Substitutions in a nanobody against a putative pterin-4-alpha-carbinolamine dehydratase

The target was a putative pterin-4-alpha-carbinolamine dehydratase from Chloroflexota.

Target sequence: MSLLNKDCVKTRAETPKLQDTEIKELLKETPCWTISHETKIPHLIREFEFSDFASSLEFVNQVGVDSDKQDHHPKIVLEWGLVRVEWWTHSIGGLHINDFIMAFRCDRIYE

Starting nanobody, numbered sequentially along the chain: EVQLVESGGGVVQPGGSLRLSCVASRIDISIRRMAWYRQTPGNQRDWLATIFLFGKTEYADSVKGRFTVSRDNAKNTVYLQMNSLRPEDTALYYCRDDFEDYWGQGTLVTVSS

A model of the two together, with the target as the first chain:
């Protein structure tokens, strides 16, 4: 399955979480991302490197614009030369296809 | 607007076969968990089969071995192949998107001589 040109879907509180087998397959589409269990809810995480703060900020703005268009928003930590992006779906308490769609879109923005 | 449109229902004799189709529009089934249900008058909708994102399938015990769910992502369509049909399979059959809880209008299957 390819995540290219995929848009986020609506979520509801009753929407089922992804199964572990589905997550394993989706990670193949986003190979630079890892799953963090530092909180009770797993987060899909990647750190992006940049040569300066201005380029980091430009990336954050591009991710922000796309997040608004897709109506799915990440946690972003912006530092000089480094941006950490975290995706999860709070309403279902876990990971959803939207988290992987947005991770893939971040990778495309970074390229 | 999002639509799931079932088709392929009809009248068939016991032991016969039917193939149901569910054509989706304005949603992309390739990123959805899709399912088939059926309903008889006065009863709740009964789950029959689910097809997961990467082709894993699960079936209710009542249809396992007789029904096969499949998908064609290029045609944005989900199928239910029903073999060895019995009178108790007579029902209105629905396609469902499990992620956003969209339902089709249903297609009627009648198994009788």
């Amino acid at each position: 399955m390819s995540l290219l040109n995929k848009d986020c879907v609506k979520t509801r509180a009753e929407t089922p979480k992804l199964q572990d087998t589905e997550i394993k397959e989706l990670l193949k589409e986003t190979p630079c991302w890892t799953i963090s269990h530092e909180t009770k809810i797993p987060h899909l995480i990647r750190e992006f490197e940049f040569s300066d703060f201005a380029s980091s900020l430009e990336f954050v703005n591009q991710v922000g614009v796309d997040s608004d268009k897709q109506d799915h928003h990440p946690k972003i930590v912006l530092e000089w030369g480094l941006v950490r992006v975290e995706w999860w779906t709070h309403s279902i308490g876990g990971l959803h296809i939207n988290d992987f769609i947005m991770a893939f879109r971040c990778d495309r923005i970074y390229e | 607007e999002v639509q799931l449109v079932e088709s392929g229902g009809g009248v068939v004799q016991p032991g016969g076969s039917l193939r149901l189709s569910c054509v989706a529009s304005r949603i992309d089934i390739s990123i959805r968990r899709m399912a088939w249900y059926r309903q008889t008058p006065g009863n709740q909708r009964d789950w029959l089969a689910t097809i997961f994102l990467f082709g894993k399938t699960e079936y209710a015990d009542s249809v396992k071995g007789r029904f096969t769910v499949s998908r064609d992502n290029a045609k944005n369509t989900v199928y239910l192949q029903m073999n060895s049909l019995r009178p108790e399979d007579t029902a209105l059959y629905y396609c469902r998107d499990d992620f956003e809880d969209y339902w089709g209008q249903g297609t009627l299957v009648t198994v009788s001589s």

All structures and binding outcomes described here came from computational prediction, and none was measured.

The first variant made the substitution F54M in CDR2 of the starting nanobody, the initial template. F54 lay against target residues M1, E22, E25 and L26. The change was predicted to weaken binding. The variant could not be placed reliably on the target, so the reason is uncertain, but a flexible methionine may cover this largely helical patch less well than a flat ring.

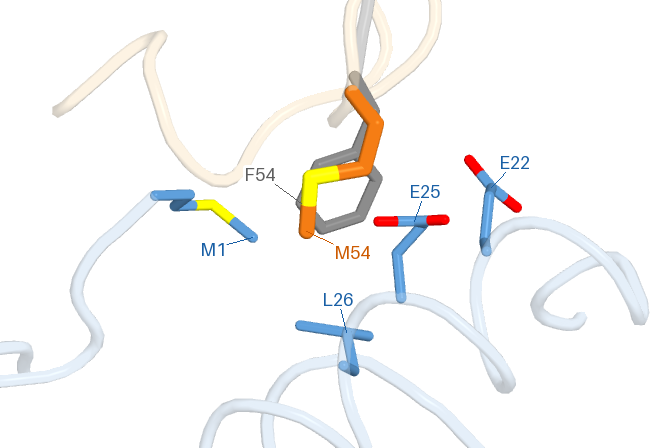
F54M beside target M1, E22, E25 and L26, with the old side chain in gray, the new one in orange and target residues in blue. Each close-up shows one of several predicted models, with close polar atoms joined by dashes; a bond that most other predictions lack is treated as absent in the text.

Next door in CDR2, L53R replaced a leucine that rested on target E22. This variant came out behind in the prediction. Although arginine could in principle pair with the glutamate, no dependable binding mode emerged. A long, charged side chain may have suited the nearby nonpolar residues poorly.

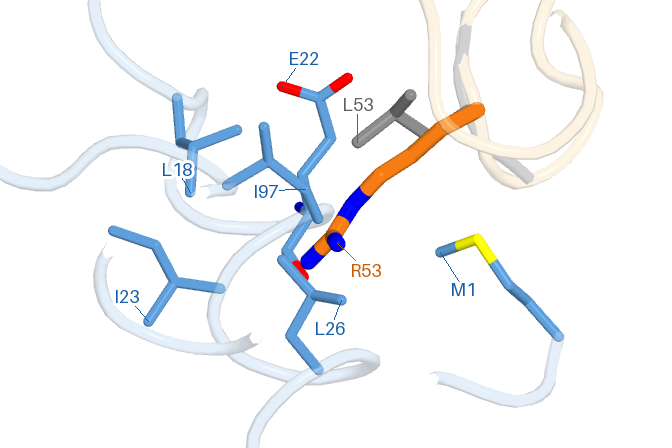
L53R, overlaid on the template's pose, with target M1, L18, E22, I23, L26 and I97.

R33M in CDR1 was then combined with L53S. R33 touched target P16, hydrogen-bonded to the backbone of target K17 and formed a salt bridge with target E22, which L53 also contacted. The pair was predicted to be damaging. The complex was poorly defined, and the loss of either the arginine's polar bonds or the leucine's bulk could have been responsible.

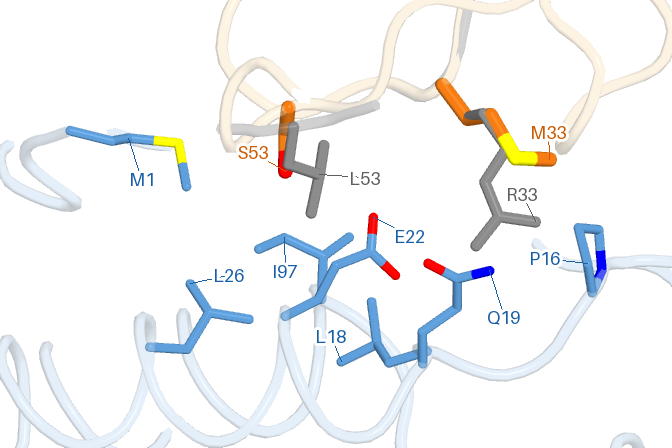
R33M and L53S, overlaid on the template's pose, with target residues including P16, L18 and E22.

I31L altered a CDR1 residue that sat against target K6 and I97. The prediction put this variant behind the template. Its contacts could not be assigned with confidence, but because the two side chains are isomers, the result suggested that the position of the branch mattered.

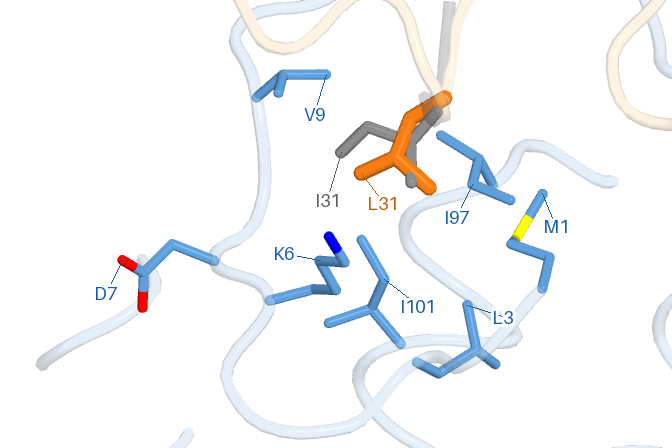
I31L among target residues including K6, V9 and I97.

K56L removed a positive charge from CDR2, where the lysine only grazed target Q19. The substitution was predicted to be tolerated, with no clear gain, and was not carried forward. Leucine brushed target Q19 and T21, and binder F52 gained a contact with target E22. The lysine was apparently dispensable at this edge of the interface.

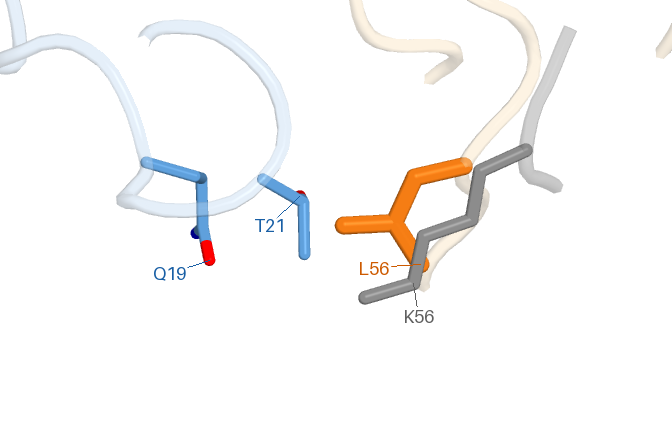
K56L with target Q19 and T21.

In CDR3, E100D shortened a glutamate that lay along target V9 and K10. Binding was predicted to weaken. No trustworthy pose was obtained, although the unchanged charge pointed to side-chain length as a possible cause.

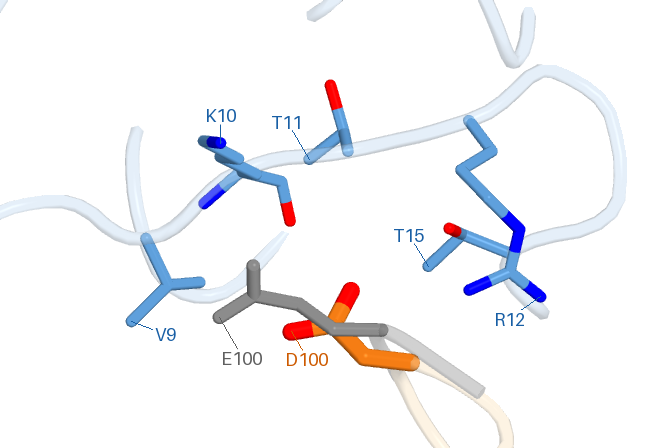
E100D with target V9, K10, T11, R12 and T15.

R33I changed only the CDR1 arginine that engaged target P16, K17 and E22. It was predicted to be damaging, and the nanobody's placement became uncertain. An isoleucine side chain can form neither a hydrogen bond nor a salt bridge, which plausibly accounted for the loss.

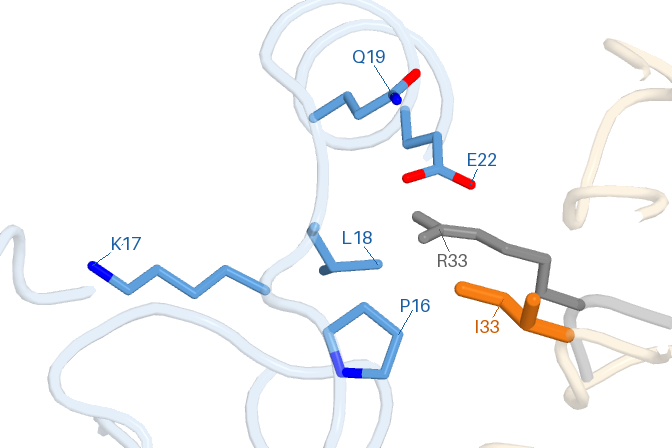
R33I with target P16, K17, L18, Q19 and E22.

R33S and F54T put small hydroxyl-bearing residues in place of that same arginine and of the ring covering target M1, E22, E25 and L26. Together they came out behind in the prediction. There was no reliable complex to inspect. Both side chains may have been too short to reach their former partners, but their effects could not be separated.

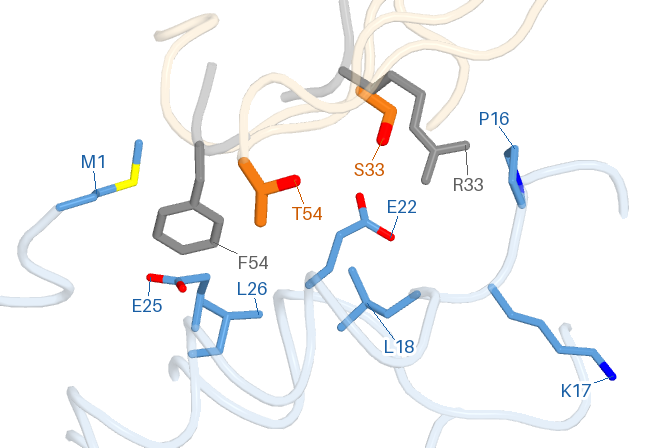
R33S and F54T with target residues including P16, K17, E22 and L26.

K56D reversed the charge of the CDR2 lysine that skimmed target Q19. This substitution was predicted to be advantageous, and the variant became the template. Aspartate made only glancing contact with target T21, while the backbone of binder L53 gained a hydrogen bond to target E22. Since leucine at position 56 had made little difference, removing the lysine was probably not enough, and aspartate may have helped the loop settle against the target.

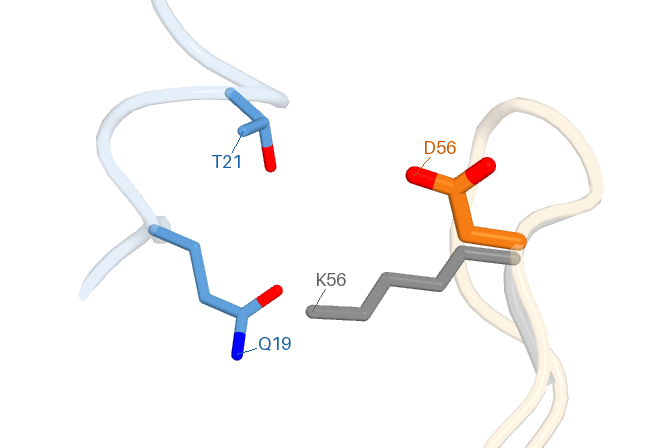
K56D with target Q19 and T21.

The next variant joined R33Y in CDR1 with F52L in CDR2. In the template, R33 touched target P16 and paired with target E22, and F52 leaned on target Q19. The combination was predicted to strengthen binding, and both substitutions were carried forward. Y33 lay against target P16 and E22 and hydrogen-bonded to E22 and the K17 backbone, while L52 kept the contact with Q19. Elsewhere, binder L53 reached target L18, binder E58 hydrogen-bonded to target Q19 and binder F99 met target H96, although binder S30 lost its hydrogen bond to target K6. Tyrosine may have served well by offering both a ring and a donor, but neither substitution was tested alone.

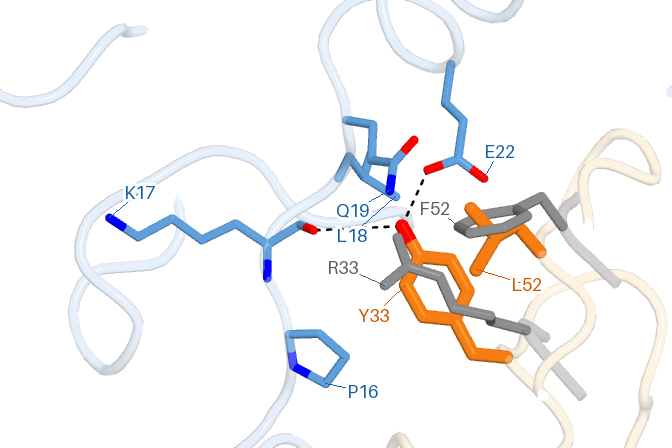
R33Y and F52L with target P16, K17, L18, Q19 and E22.

L53E and F54W were introduced together in CDR2. L53 contacted target L18 and E22, with a backbone hydrogen bond to the latter, and F54 still covered target M1, E22, E25 and L26. The variant came out far behind in the prediction and had no well-defined pose. A new carboxylate near target E22 may have been repelled, the larger indole may not have fitted, or both.

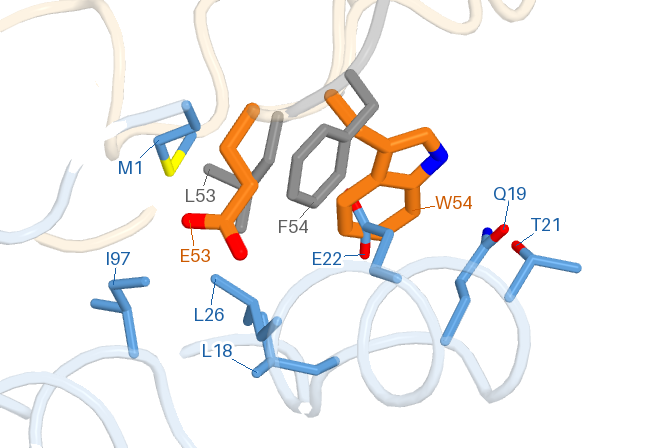
L53E and F54W, overlaid on the template's pose, with target residues including M1, L18, E22 and L26.

Y33R restored the original CDR1 arginine, accompanied by E100L in CDR3. Y33 had engaged target P16, K17 and E22, and E100 had rested on target K10. This pair was predicted to be severely damaging. Arginine recovered its original contacts, including the salt bridge, but L100 found no lasting partner. Binder I31, L52 and L53 also lost touch with target V9, Q19 and L18, respectively. The interface seemed to have loosened broadly, and the blame could not be assigned to one substitution.

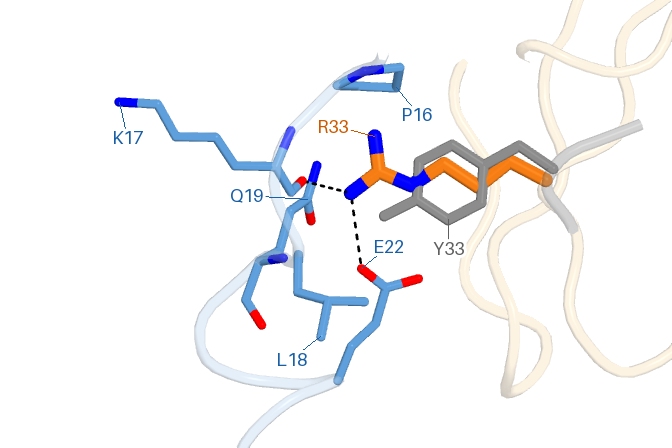
Y33R with target P16, K17, L18, Q19 and E22.

E100D was tried again on the current template, in which the glutamate contacted target K10. Once more it was predicted to weaken binding. This time aspartate was seen to keep the contact with K10, so the contacts did not explain the difference.

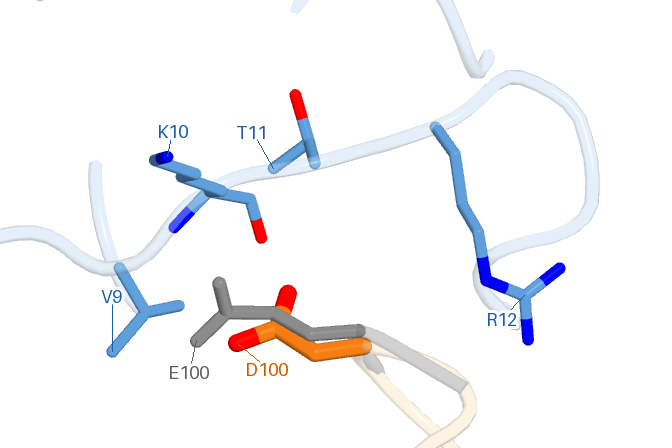
E100D with target V9, K10, T11 and R12.

L53I in CDR2 was paired with F99S in CDR3. L53 sat against target L18 and E22, while F99 contacted target T15, P16, H96 and I97 and made a backbone hydrogen bond to T15. The prediction placed the variant behind the template. Both positions kept their backbone hydrogen bonds, but I53 shifted its packing to target M1 and I97, and S99 retained none of the ring's packing. New contacts from binder S30, I31 and L52 to target K6, M1 and E22, respectively, did not compensate. Losing the ring was a plausible cause, though L53I may have contributed.

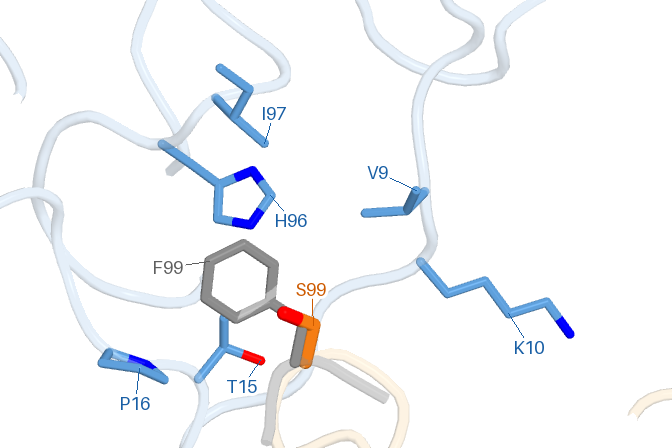
F99S with target V9, K10, T15, P16, H96 and I97.

E58K reversed the charge of a CDR2 glutamate that hydrogen-bonded to target Q19. It came out ahead in the prediction and was adopted into the template. Lysine gave up the hydrogen bond and scarcely reached Q19, so direct contacts did not account for the gain. A more favorable long-range interaction with the target's acidic helix was one possibility.

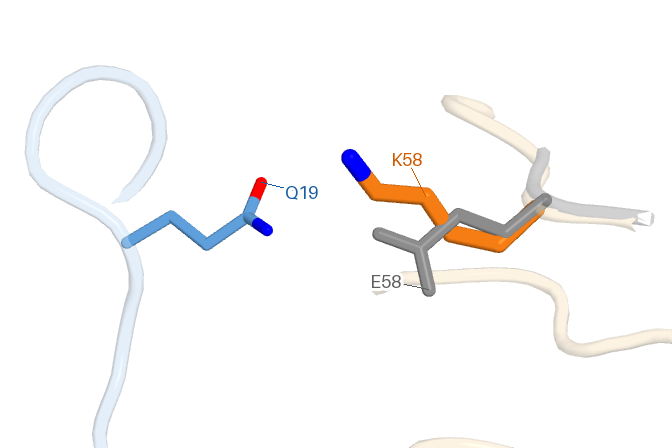
E58K with target Q19.

E100I placed a branched, nonpolar residue in CDR3 where glutamate lay along target V9 and K10. The substitution was predicted to be damaging. Isoleucine left those partners and merely brushed target R12, and binder F99 lost its contact with target I97. Taken with the aspartate variants, this suggested that both the length and the charge of glutamate suited this basic target loop.

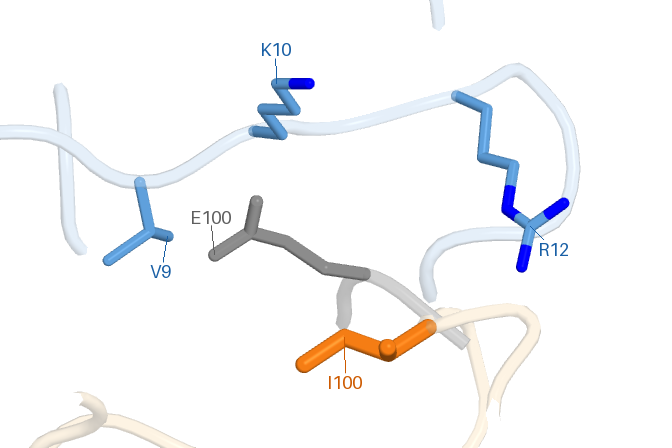
E100I with target V9, K10 and R12.

F54N and D56E were combined in CDR2, where F54 spanned target M1, E22, E25 and L26 and D56 lightly touched target T21. Binding was predicted to weaken greatly. N54 kept only the contact with E22, while E56 gained a hydrogen bond to T21. Binder L53 picked up target I97, and binder L52 lost target Q19. The missing ring was the likelier cause, in keeping with F54M, but this variant did not isolate it.

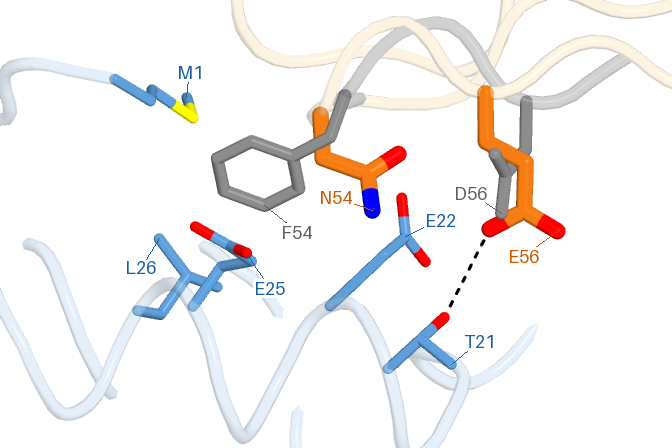
F54N and D56E with target M1, T21, E22, E25 and L26.

Y33F removed the hydroxyl from the CDR1 tyrosine, which lay against target P16 and E22 and hydrogen-bonded to E22. The variant fell far behind in the prediction. Phenylalanine still touched both residues and added target L18, but the hydrogen bond was gone. That bond therefore appeared to be central to the tyrosine's value, consistent with the earlier result for R33I.

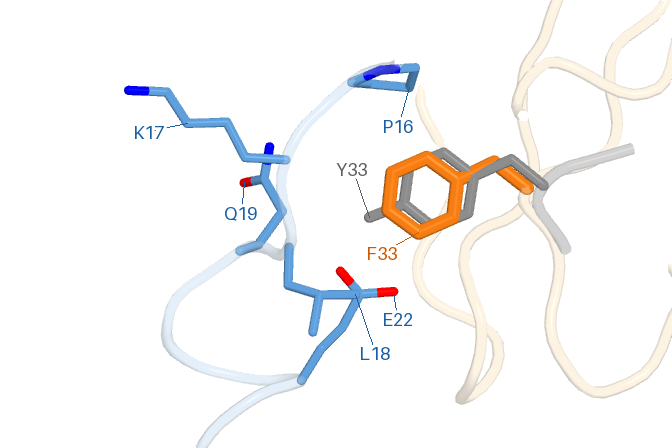
Y33F with target P16, K17, L18, Q19 and E22.

The best design overall was the template carrying R33Y, F52L, K56D and E58K. It came out far ahead of the starting nanobody in the prediction, with a confidently modelled interface.

Final sequence: EVQLVESGGGVVQPGGSLRLSCVASRIDISIRYMAWYRQTPGNQRDWLATILLFGDTKYADSVKGRFTVSRDNAKNTVYLQMNSLRPEDTALYYCRDDFEDYWGQGTLVTVSS

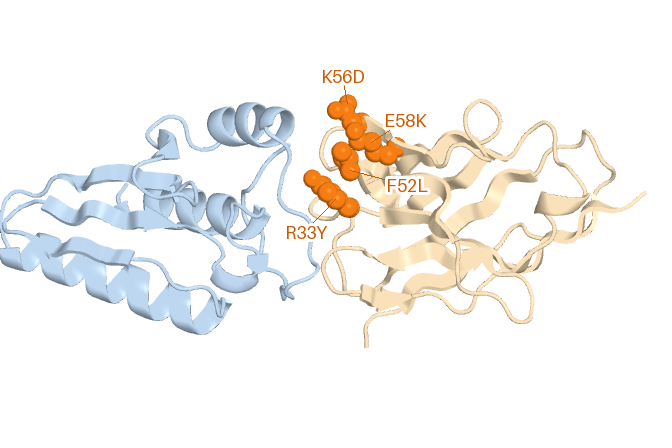
The whole final complex, with the target in pale blue, the binder in pale orange and the side chains that differ from the start as orange spheres.

Against this target, the predictions favored a binder that surrounded target E22 with both packing and hydrogen bonds. Binder position 33 called for a donor long enough to reach that glutamate, with tyrosine, introduced alongside L52, doing best. Phenylalanine was preferred at binder position 54, over target M1, E22, E25 and L26, and leucine at position 53, beside target M1, L18 and E22. On the other side of the site, the favored residues were isoleucine at position 31, against target K6, V9 and I97, and glutamate at position 100, along target V9 and K10. The ring of binder F99 also seemed useful, although it was changed only in a pair. At the rim, binder D56 and K58 were favored despite making little direct contact.

The predictions argued against removing the donor at binder position 33, putting a charge at position 53, or replacing F54 or E100. They also warned against assuming that conservative substitutions were safe, since I31L, E100D and especially Y33F were each predicted to weaken binding.